Designing a nanobody against a heptose bisphosphate phosphatase

A phenylalanine on a surface loop marks this site on D,D-heptose 1,7-bisphosphate phosphatase from Ignavibacteria, with a histidine-rich helix and several acidic residues nearby. All structures and outcomes here are computed, and none is measured.

Target sequence: MKPSSRALFLDRDGTINEEVHFLSSPNEVRLIPGSAKAIREARQHGYKVFIITNQSGIARGYLTEIDLHHVHKRLLHLLAEEEAFIDDIYYCPHHPEAGIPPLNTVCPCRKPKPGMLLKAQEEHGVDLSQSFVIGDRIIDIETGHNAGARSILVLTGYGTTERSQLETSPTAKPEYIAQNLLDAVRYILSLNHQTNRENP

Starting nanobody: EVQLVESGGGLVQAGGSLRLSCVASGISIANSPMAWYRQPPGNERDWVATIVSHITAYADSVKGRFTVSRDNAKNTLYLQMNSLEPEDTATYYCWDANRNIWGQGTLVTVSS

In silico complex, binder last:
Amino acid sequence: MKPSSRALFLDRDGTINEEVHFLSSPNEVRLIPGSAKAIREARQHGYKVFIITNQSGIARGYLTEIDLHHVHKRLLHLLAEEEAFIDDIYYCPHHPEAGIPPLNTVCPCRKPKPGMLLKAQEEHGVDLSQSFVIGDRIIDIETGHNAGARSILVLTGYGTTERSQLETSPTAKPEYIAQNLLDAVRYILSLNHQTNRENP
Amino acid sequence: EVQLVESGGGLVQAGGSLRLSCVASGISIANSPMAWYRQPPGNERDWVATIVSHITAYADSVKGRFTVSRDNAKNTLYLQMNSLEPEDTATYYCWDANRNIWGQGTLVTVSS
Repeated sequence: MKPSSRALFLDRDGTINEEVHFLSSPNEVRLIPGSAKAIREARQHGYKVFIITNQSGIARGYLTEIDLHHVHKRLLHLLAEEEAFIDDIYYCPHHPEAGIPPLNTVCPCRKPKPGMLLKAQEEHGVDLSQSFVIGDRIIDIETGHNAGARSILVLTGYGTTERSQLETSPTAKPEYIAQNLLDAVRYILSLNHQTNRENP
Repeated sequence: EVQLVESGGGLVQAGGSLRLSCVASGISIANSPMAWYRQPPGNERDWVATIVSHITAYADSVKGRFTVSRDNAKNTLYLQMNSLEPEDTATYYCWDANRNIWGQGTLVTVSS
């Protein structure tokens, strides 16, 4: 039996790389400072790292899956230059209303549904209860909770606007609100240090 | 018991090609991010290529000339190196990112 792995499930835009709305070209990919270091530190401490991203621009016709593939190749290039690596990338090309057939459909994969996390659990043996979803939107927080994972909101990207909406909403509450991905990862790692001290 | 073993290095003239292999034993590489690095004589290791699932990425110095691929049935990672230049002379290593293990390396020498 393979041991269950802990994981971080990272939103792409506004969390790892700068938000530019319907990112469609590798030339538009810019890492948020500290993102590669965050990923590297998480992996050094035994976390698998996945990207989960809604890409409704595909359903809407603003980009193709080929465009998305090239964007992801560039993202991996930039991360590897800083010795940061991810285990896999999951995306949802659908939208329940917008776009063209067959992608304008209700699907199990679009956040806040947990389908991308469940797929990663199936393919990579992830223990979701020991895992975190990290993103800049309330839907990321809800995705984590819908999958039985923990959640952290980052204030990069849409995070400051989304935080204000959390204050007036009874919905999902993140465990922590981080300035950026690096702050989020360091919070997570501090929990392991605290847990080790309390469980001699 | 868990190891990565590179092979396929050697001496080749500029403009030539080599195919490197990295055979994994004791582990499966199918779900692991894998990379090739190279260490030129007297220098630090440099990243060459990465494969994650079906997505590949390359250092600018090798893009268009090198291709990384994986054969899951043989548990083997490959690096096809074309249009070799003297600057490609290095010891080439494969690396399993999940387990942070390296092969022992295979030397590639490109002569003018």

Numbering runs sequentially along each chain, with no antibody scheme. The binder's Thr50, Trp95 and Ala97 begin against that phenylalanine, the target's Phe85, while CDR2 lies along the helix bearing the target's His69 to His77. Each trial mutates the baseline, meaning the best design so far.

1. What does N100R do in CDR3, where Asn100 has no lasting contact with the target? It is predicted to strengthen binding and becomes the baseline. Arg100 rests against the target's Gln44, and the binder's Ala35 and Tyr37 now meet Phe85. The longer side chain probably reaches a surface that asparagine cannot.

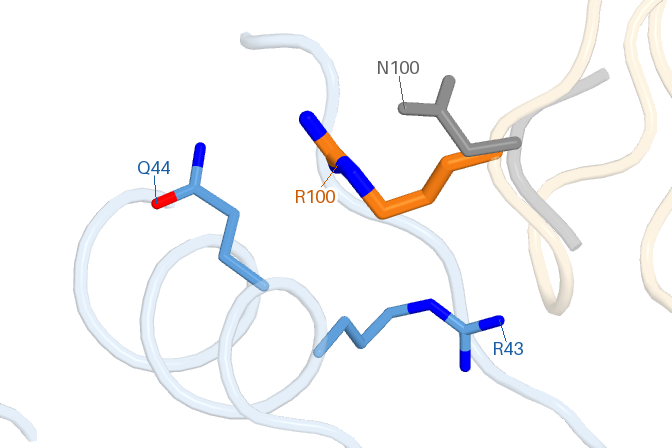
N100R near the target's Arg43 and Gln44, with the old side chain gray, the new one orange and target residues blue. Here and below, any dashes link polar atoms that lie close in one sampled model; only those that persist from model to model count as bonds in the text.

2. How does CDR2 take V52Y+I55L, when Val52 touches the target's Leu76 and Ile55 lies against His69, His72, Lys73 and Leu76? The design ranks far worse and is dropped. No reliable pose emerges. Tyrosine may be too bulky, or leucine may branch in the wrong place, but the pair cannot tell us which.

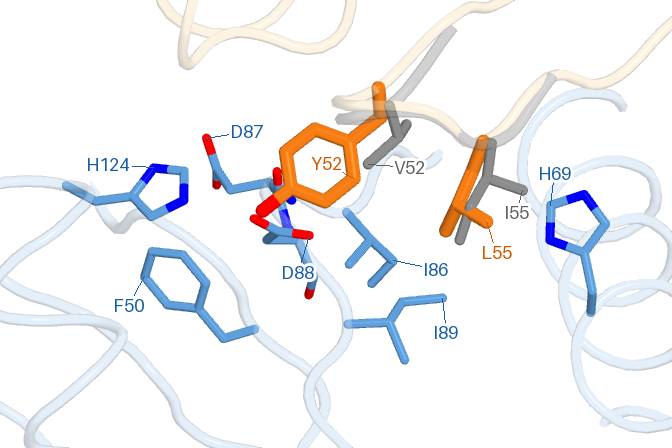
V52Y+I55L laid onto the earlier pose, near the target's His69, Ile86, Asp87 and Ile89.

3. What about S53R+Y58K in CDR2, where Ser53 grazes the target's Asp88 and the backbone of Tyr58 hydrogen-bonds to His77? The modelled interaction gets stronger, and both mutations are kept. Arg53 lies against Asp88, forms salt bridges with it and Glu123, and hydrogen-bonds to His124, while Lys58 retains the backbone bond. A positive charge reaching an acidic patch is a plausible reason, though neither mutation is tested alone.

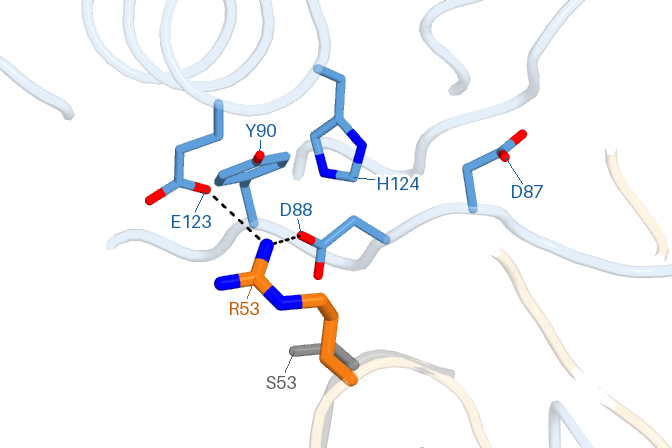
S53R with the target's Asp87, Asp88, Glu123 and His124.

4. Does R100N matter now, replacing the arginine that touches the target's Gln44? It ranks far worse, so Arg100 stays. Asn100 again finds no steady partner, and the binder's Arg53 loses its hydrogen bond to His124. This suggests that position 100 influences how the wider interface sits.

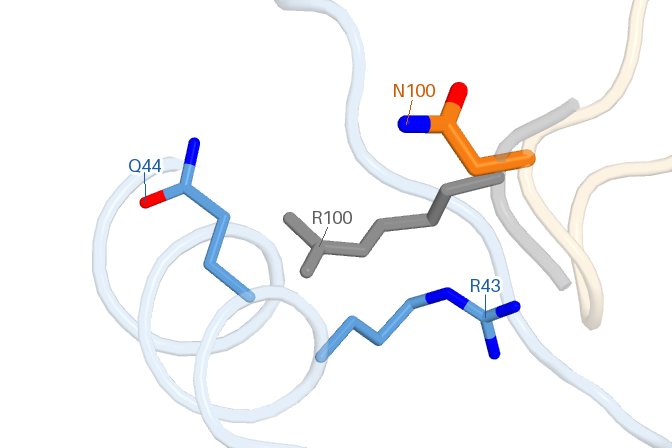
R100N beside the target's Arg43 and Gln44.

5. What follows from A35L+R100E, given that Ala35 in CDR1 touches the target's Phe85 and Arg100 touches Gln44? Predicted binding weakens sharply, and the pair is discarded. The binder cannot be placed with confidence. Leucine could crowd Phe85, and glutamate could be repelled by this acidic site; either might suffice.

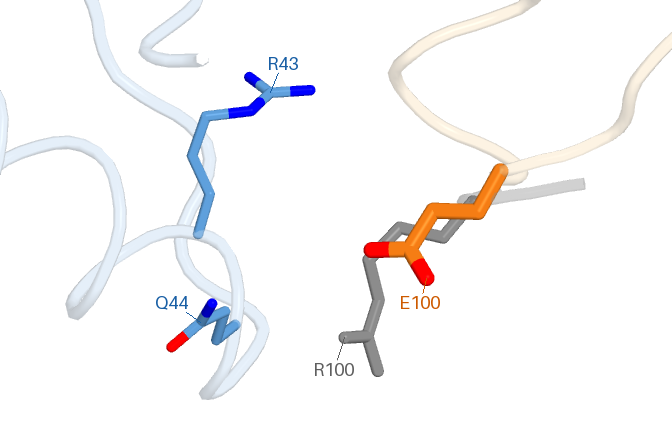
R100E beside the target's Arg43 and Gln44.

6. How does T50K fare in CDR2, where Thr50 sits against the target's Phe85? It ranks far worse and is set aside. The binder adopts a different pose, with Lys50 hydrogen-bonding to the backbone of the target's Val20, His21 and Phe22 and forming a salt bridge with Glu28. A long, charged side chain probably suits the snug space beside Phe85 poorly.

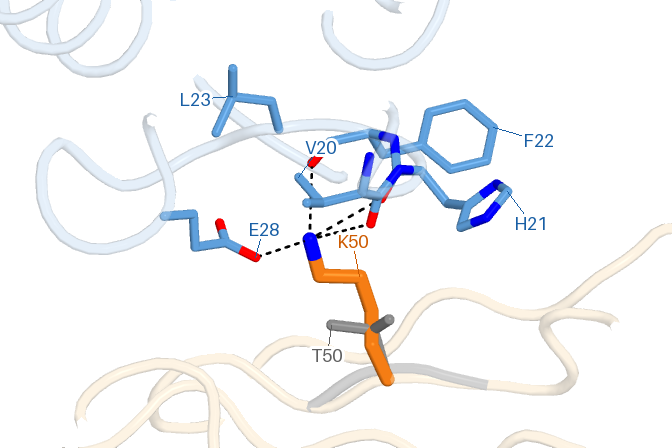
T50K with the old binder laid onto the new pose, near the target's Val20, His21, Phe22 and Glu28.

7. What is the effect of I55V, which removes one carbon from the residue touching the target's His69, His72, Lys73 and Leu76? The modelled interaction gets much weaker, so Ile55 remains. Valine keeps the other contacts but no longer reaches His72. Isoleucine's extra length seems to complete the fit against the helix.

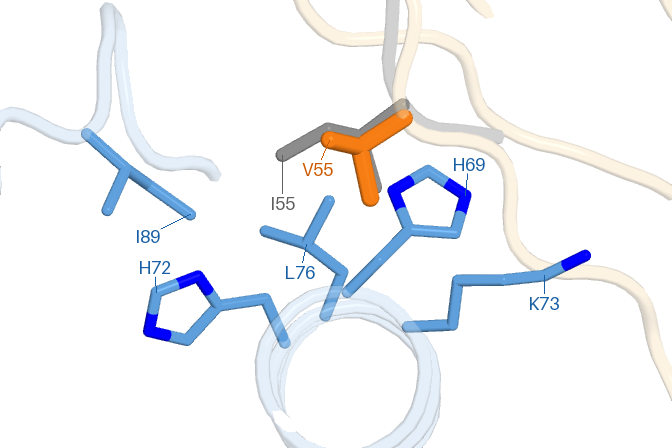
I55V against the target's His69, His72, Lys73 and Leu76.

8. Where does P33Y+R53K lead, with Pro33 in CDR1 resting on the target's Phe85 and Asp87, and Arg53 bonded to Asp88, Glu123 and His124? It ranks far worse and goes no further. There is no dependable pose to inspect. Tyrosine may overfill the proline's place, and lysine, though still positive, lacks arginine's broad hydrogen-bonding tip.

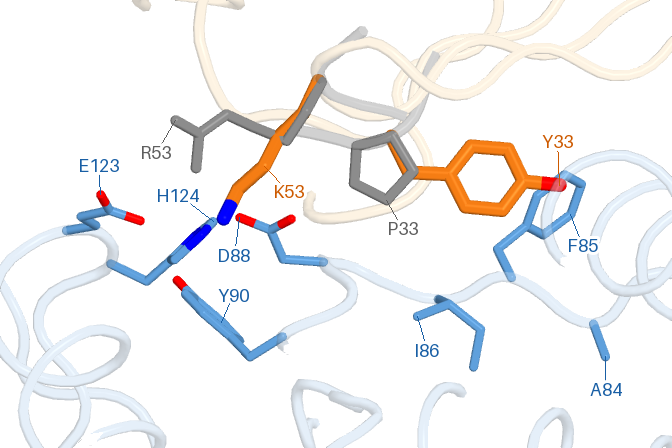
P33Y+R53K laid onto the earlier pose, near the target's Phe85, Asp88, Glu123 and His124.

9. And R53S+N98L, which changes that same arginine along with the CDR3 asparagine that hydrogen-bonds to the target's Arg43 and Asp87? The pair is predicted to weaken binding greatly and is rejected. The pose becomes uncertain. Earlier designs docked with Ser53, so leucine's inability to hydrogen-bond may contribute, alongside the loss of the salt bridges.

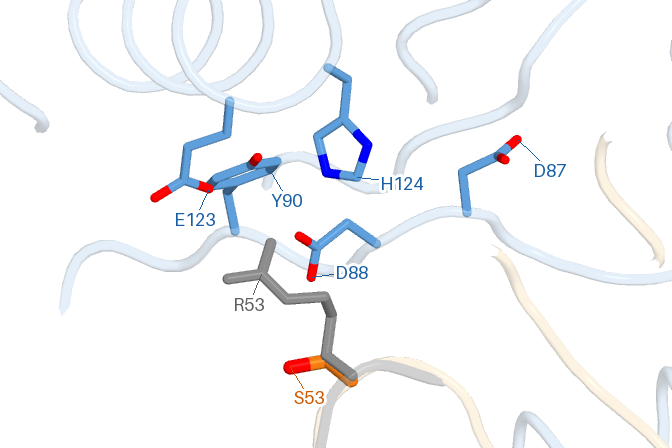
R53S laid onto the earlier pose, near the target's Asp88, Glu123 and His124.

10. What comes of V52G+R53H, altering the valine on the target's Leu76 and the arginine at Asp88, Glu123 and His124? This design ranks far worse, leaving the baseline unchanged. It has no convincing placement. Glycine removes a hydrophobic side chain and may loosen CDR2, while histidine is shorter than arginine and mostly uncharged, so both are suspects.

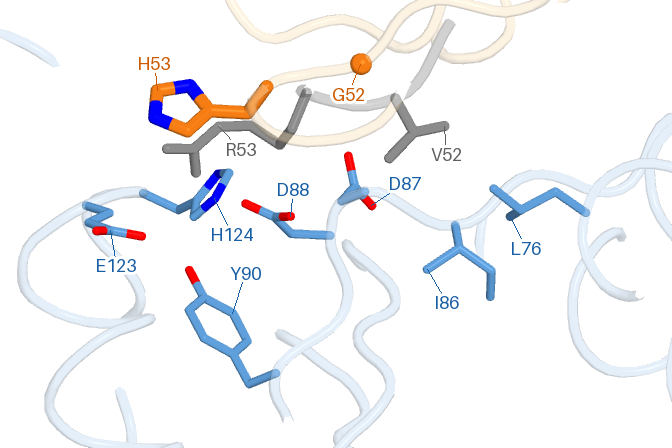
V52G+R53H near the target's Leu76, Asp88, Glu123 and His124.

11. How about H54D+R99H, where His54 in CDR2 only brushes the target's His69 and Arg99 in CDR3 has no steady partner? The ranking is about the same, and the baseline stands. Asp54 still just brushes His69 and His99 stays free, which probably explains the tolerance. The binder's Arg100 also leaves Gln44 at no evident cost, so that contact alone does not explain the arginine's value.

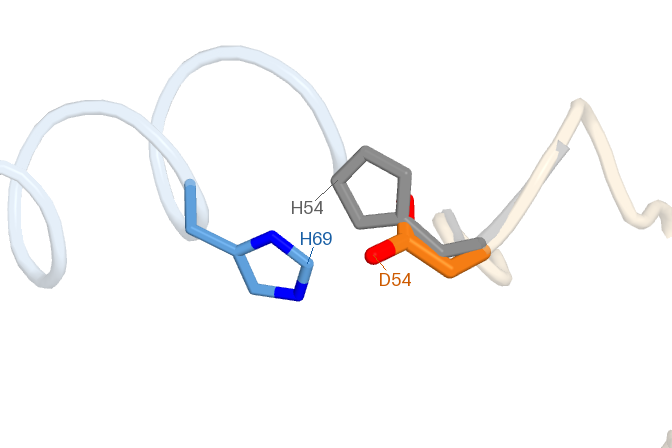
H54D beside the target's His69.

12. What does A57Y+K58D do in CDR2, where Ala57 touches the target's Leu76 and His77, and the backbone of Lys58 bonds to His77? The modelled interaction becomes far weaker, and neither mutation is kept. No trustworthy pose is found. Tyrosine may not fit so close to the helix, although the charge reversal at position 58 could also matter.

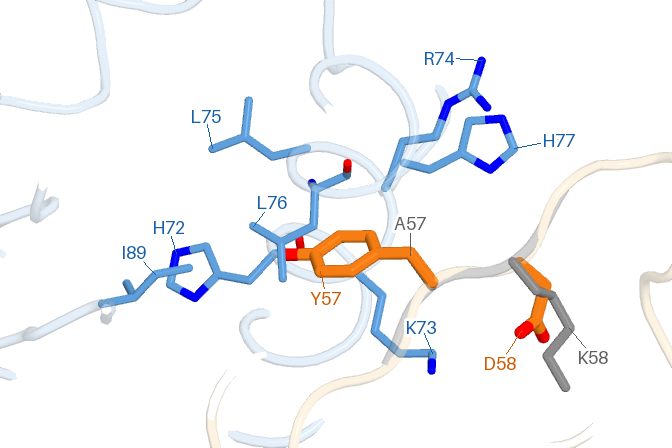
A57Y+K58D laid onto the earlier pose, near the target's Lys73, Leu76 and His77.

13. What happens with N31D in CDR1, where Asn31 hydrogen-bonds to the backbone of the target's Glu123 and lies against His124? It ranks far worse, so Asn31 stays. Asp31 loses the bond and only skims Asp87 and His124, while the binder's Val52 picks up a contact with Asp87. Aspartate has a similar shape but cannot donate a side-chain hydrogen bond, and it probably faces repulsion from the nearby acids.

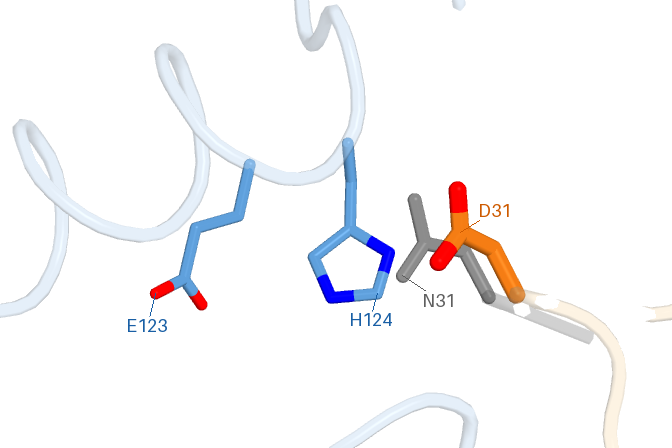
N31D beside the target's Glu123 and His124.

14. How does P33V compare with the proline that touches the target's Phe85 and Asp87? It is predicted to weaken binding considerably and is not adopted. Valine keeps both contacts, but the binder's Asn31 stops packing against His124, Trp95 leaves Phe85, and Asn98 loses its bond to Arg43. Proline's compact, rigid ring may hold the surrounding loops in register.

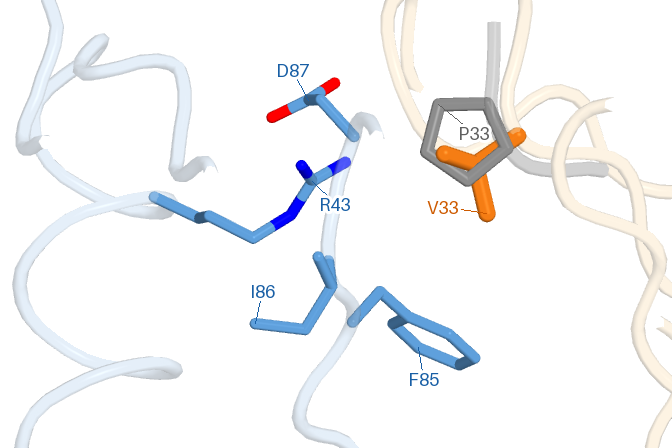
P33V with the target's Arg43, Phe85 and Asp87.

15. What of N31V+R53L, which replaces two residues that both engage the target's Glu123 and His124? The design ranks far worse and is abandoned. No pose is predicted with confidence. Neither hydrophobic side chain can form hydrogen bonds or salt bridges, a likely handicap on this polar patch, though their separate costs are unknown.

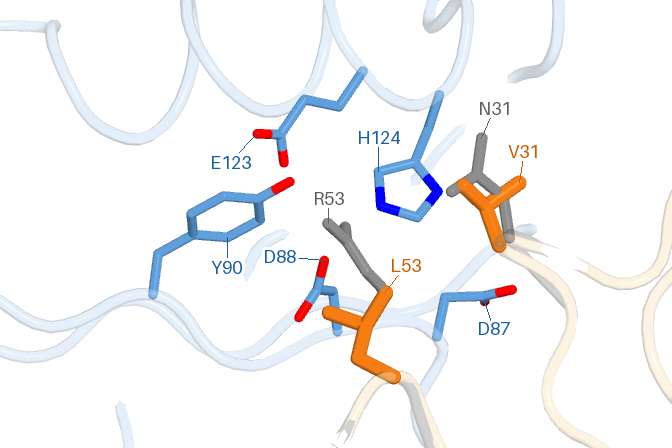
N31V+R53L laid onto the earlier pose, near the target's Asp88, Glu123 and His124.

16. What does T50I+K58S bring, with Thr50 against the target's Phe85 and the backbone of Lys58 bonded to His77? The modelled interaction strengthens, and this becomes the baseline. Ile50 touches Ala80 as well as Phe85, Ser58 preserves the backbone bond, and the binder's Ala57 loses contact with Leu76. Isoleucine plausibly fills this hydrophobic space better than threonine, where lysine fared badly, but the gain belongs to the pair.

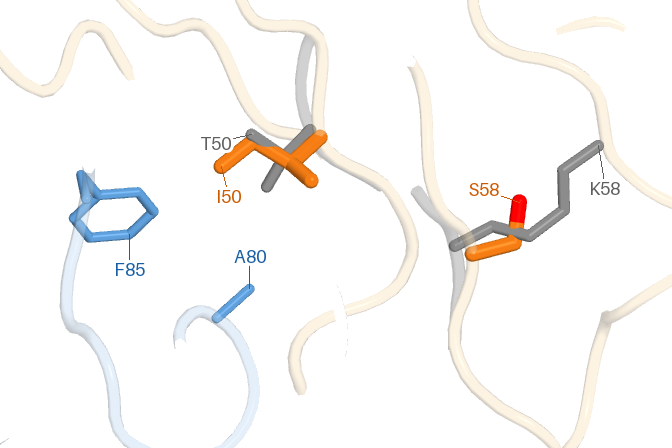
T50I+K58S, with the target's Ala80 and Phe85.

That design is the best overall. It carries T50I+S53R+Y58S+N100R relative to the start, ranks far better, and has a confidently predicted interface.

Final nanobody: EVQLVESGGGLVQAGGSLRLSCVASGISIANSPMAWYRQPPGNERDWVAIIVRHITASADSVKGRFTVSRDNAKNTLYLQMNSLEPEDTATYYCWDANRRIWGQGTLVTVSS

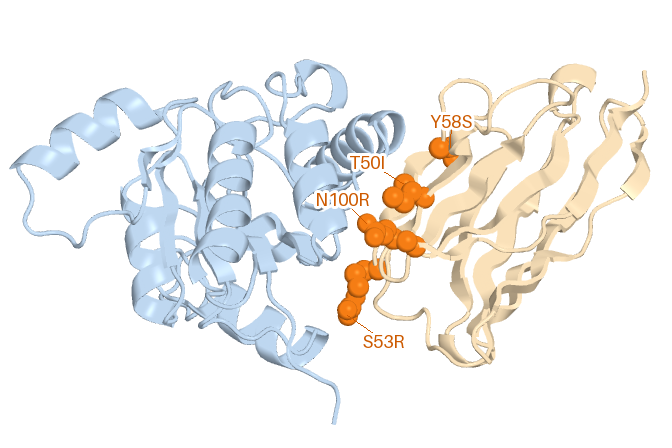
The whole final complex, with the target pale blue, the binder pale orange and side chains that differ from the start as orange spheres.

What, then, does this target want? The predictions favor a close, nonpolar fit around its Phe85, supplied by the binder's Pro33, Ile50, Trp95 and Ala97. Along the target's helix they favor the full length of Ile55, supported by Val52, Ala57, Trp47 and the hydrogen bonds of Thr56. Position 58 bonds through its backbone, as tyrosine, lysine or serine.

At the polar edge, they favor the binder's Arg53 for the target's Asp88 and His124, Asn31 for the Glu123 backbone, and Asn98 for Arg43 and Asp87. Arginine is also preferred to asparagine at position 100, though it has no steady contact in the final model. Positions 54 and 99 appear tolerant.

The predictions argue against lysine at 50, aspartate at 31, and valine at 33 or 55. Less certainly, since the evidence comes from paired mutations, they also discourage aromatic bulk at 33, 52 or 57 and any replacement of Arg53.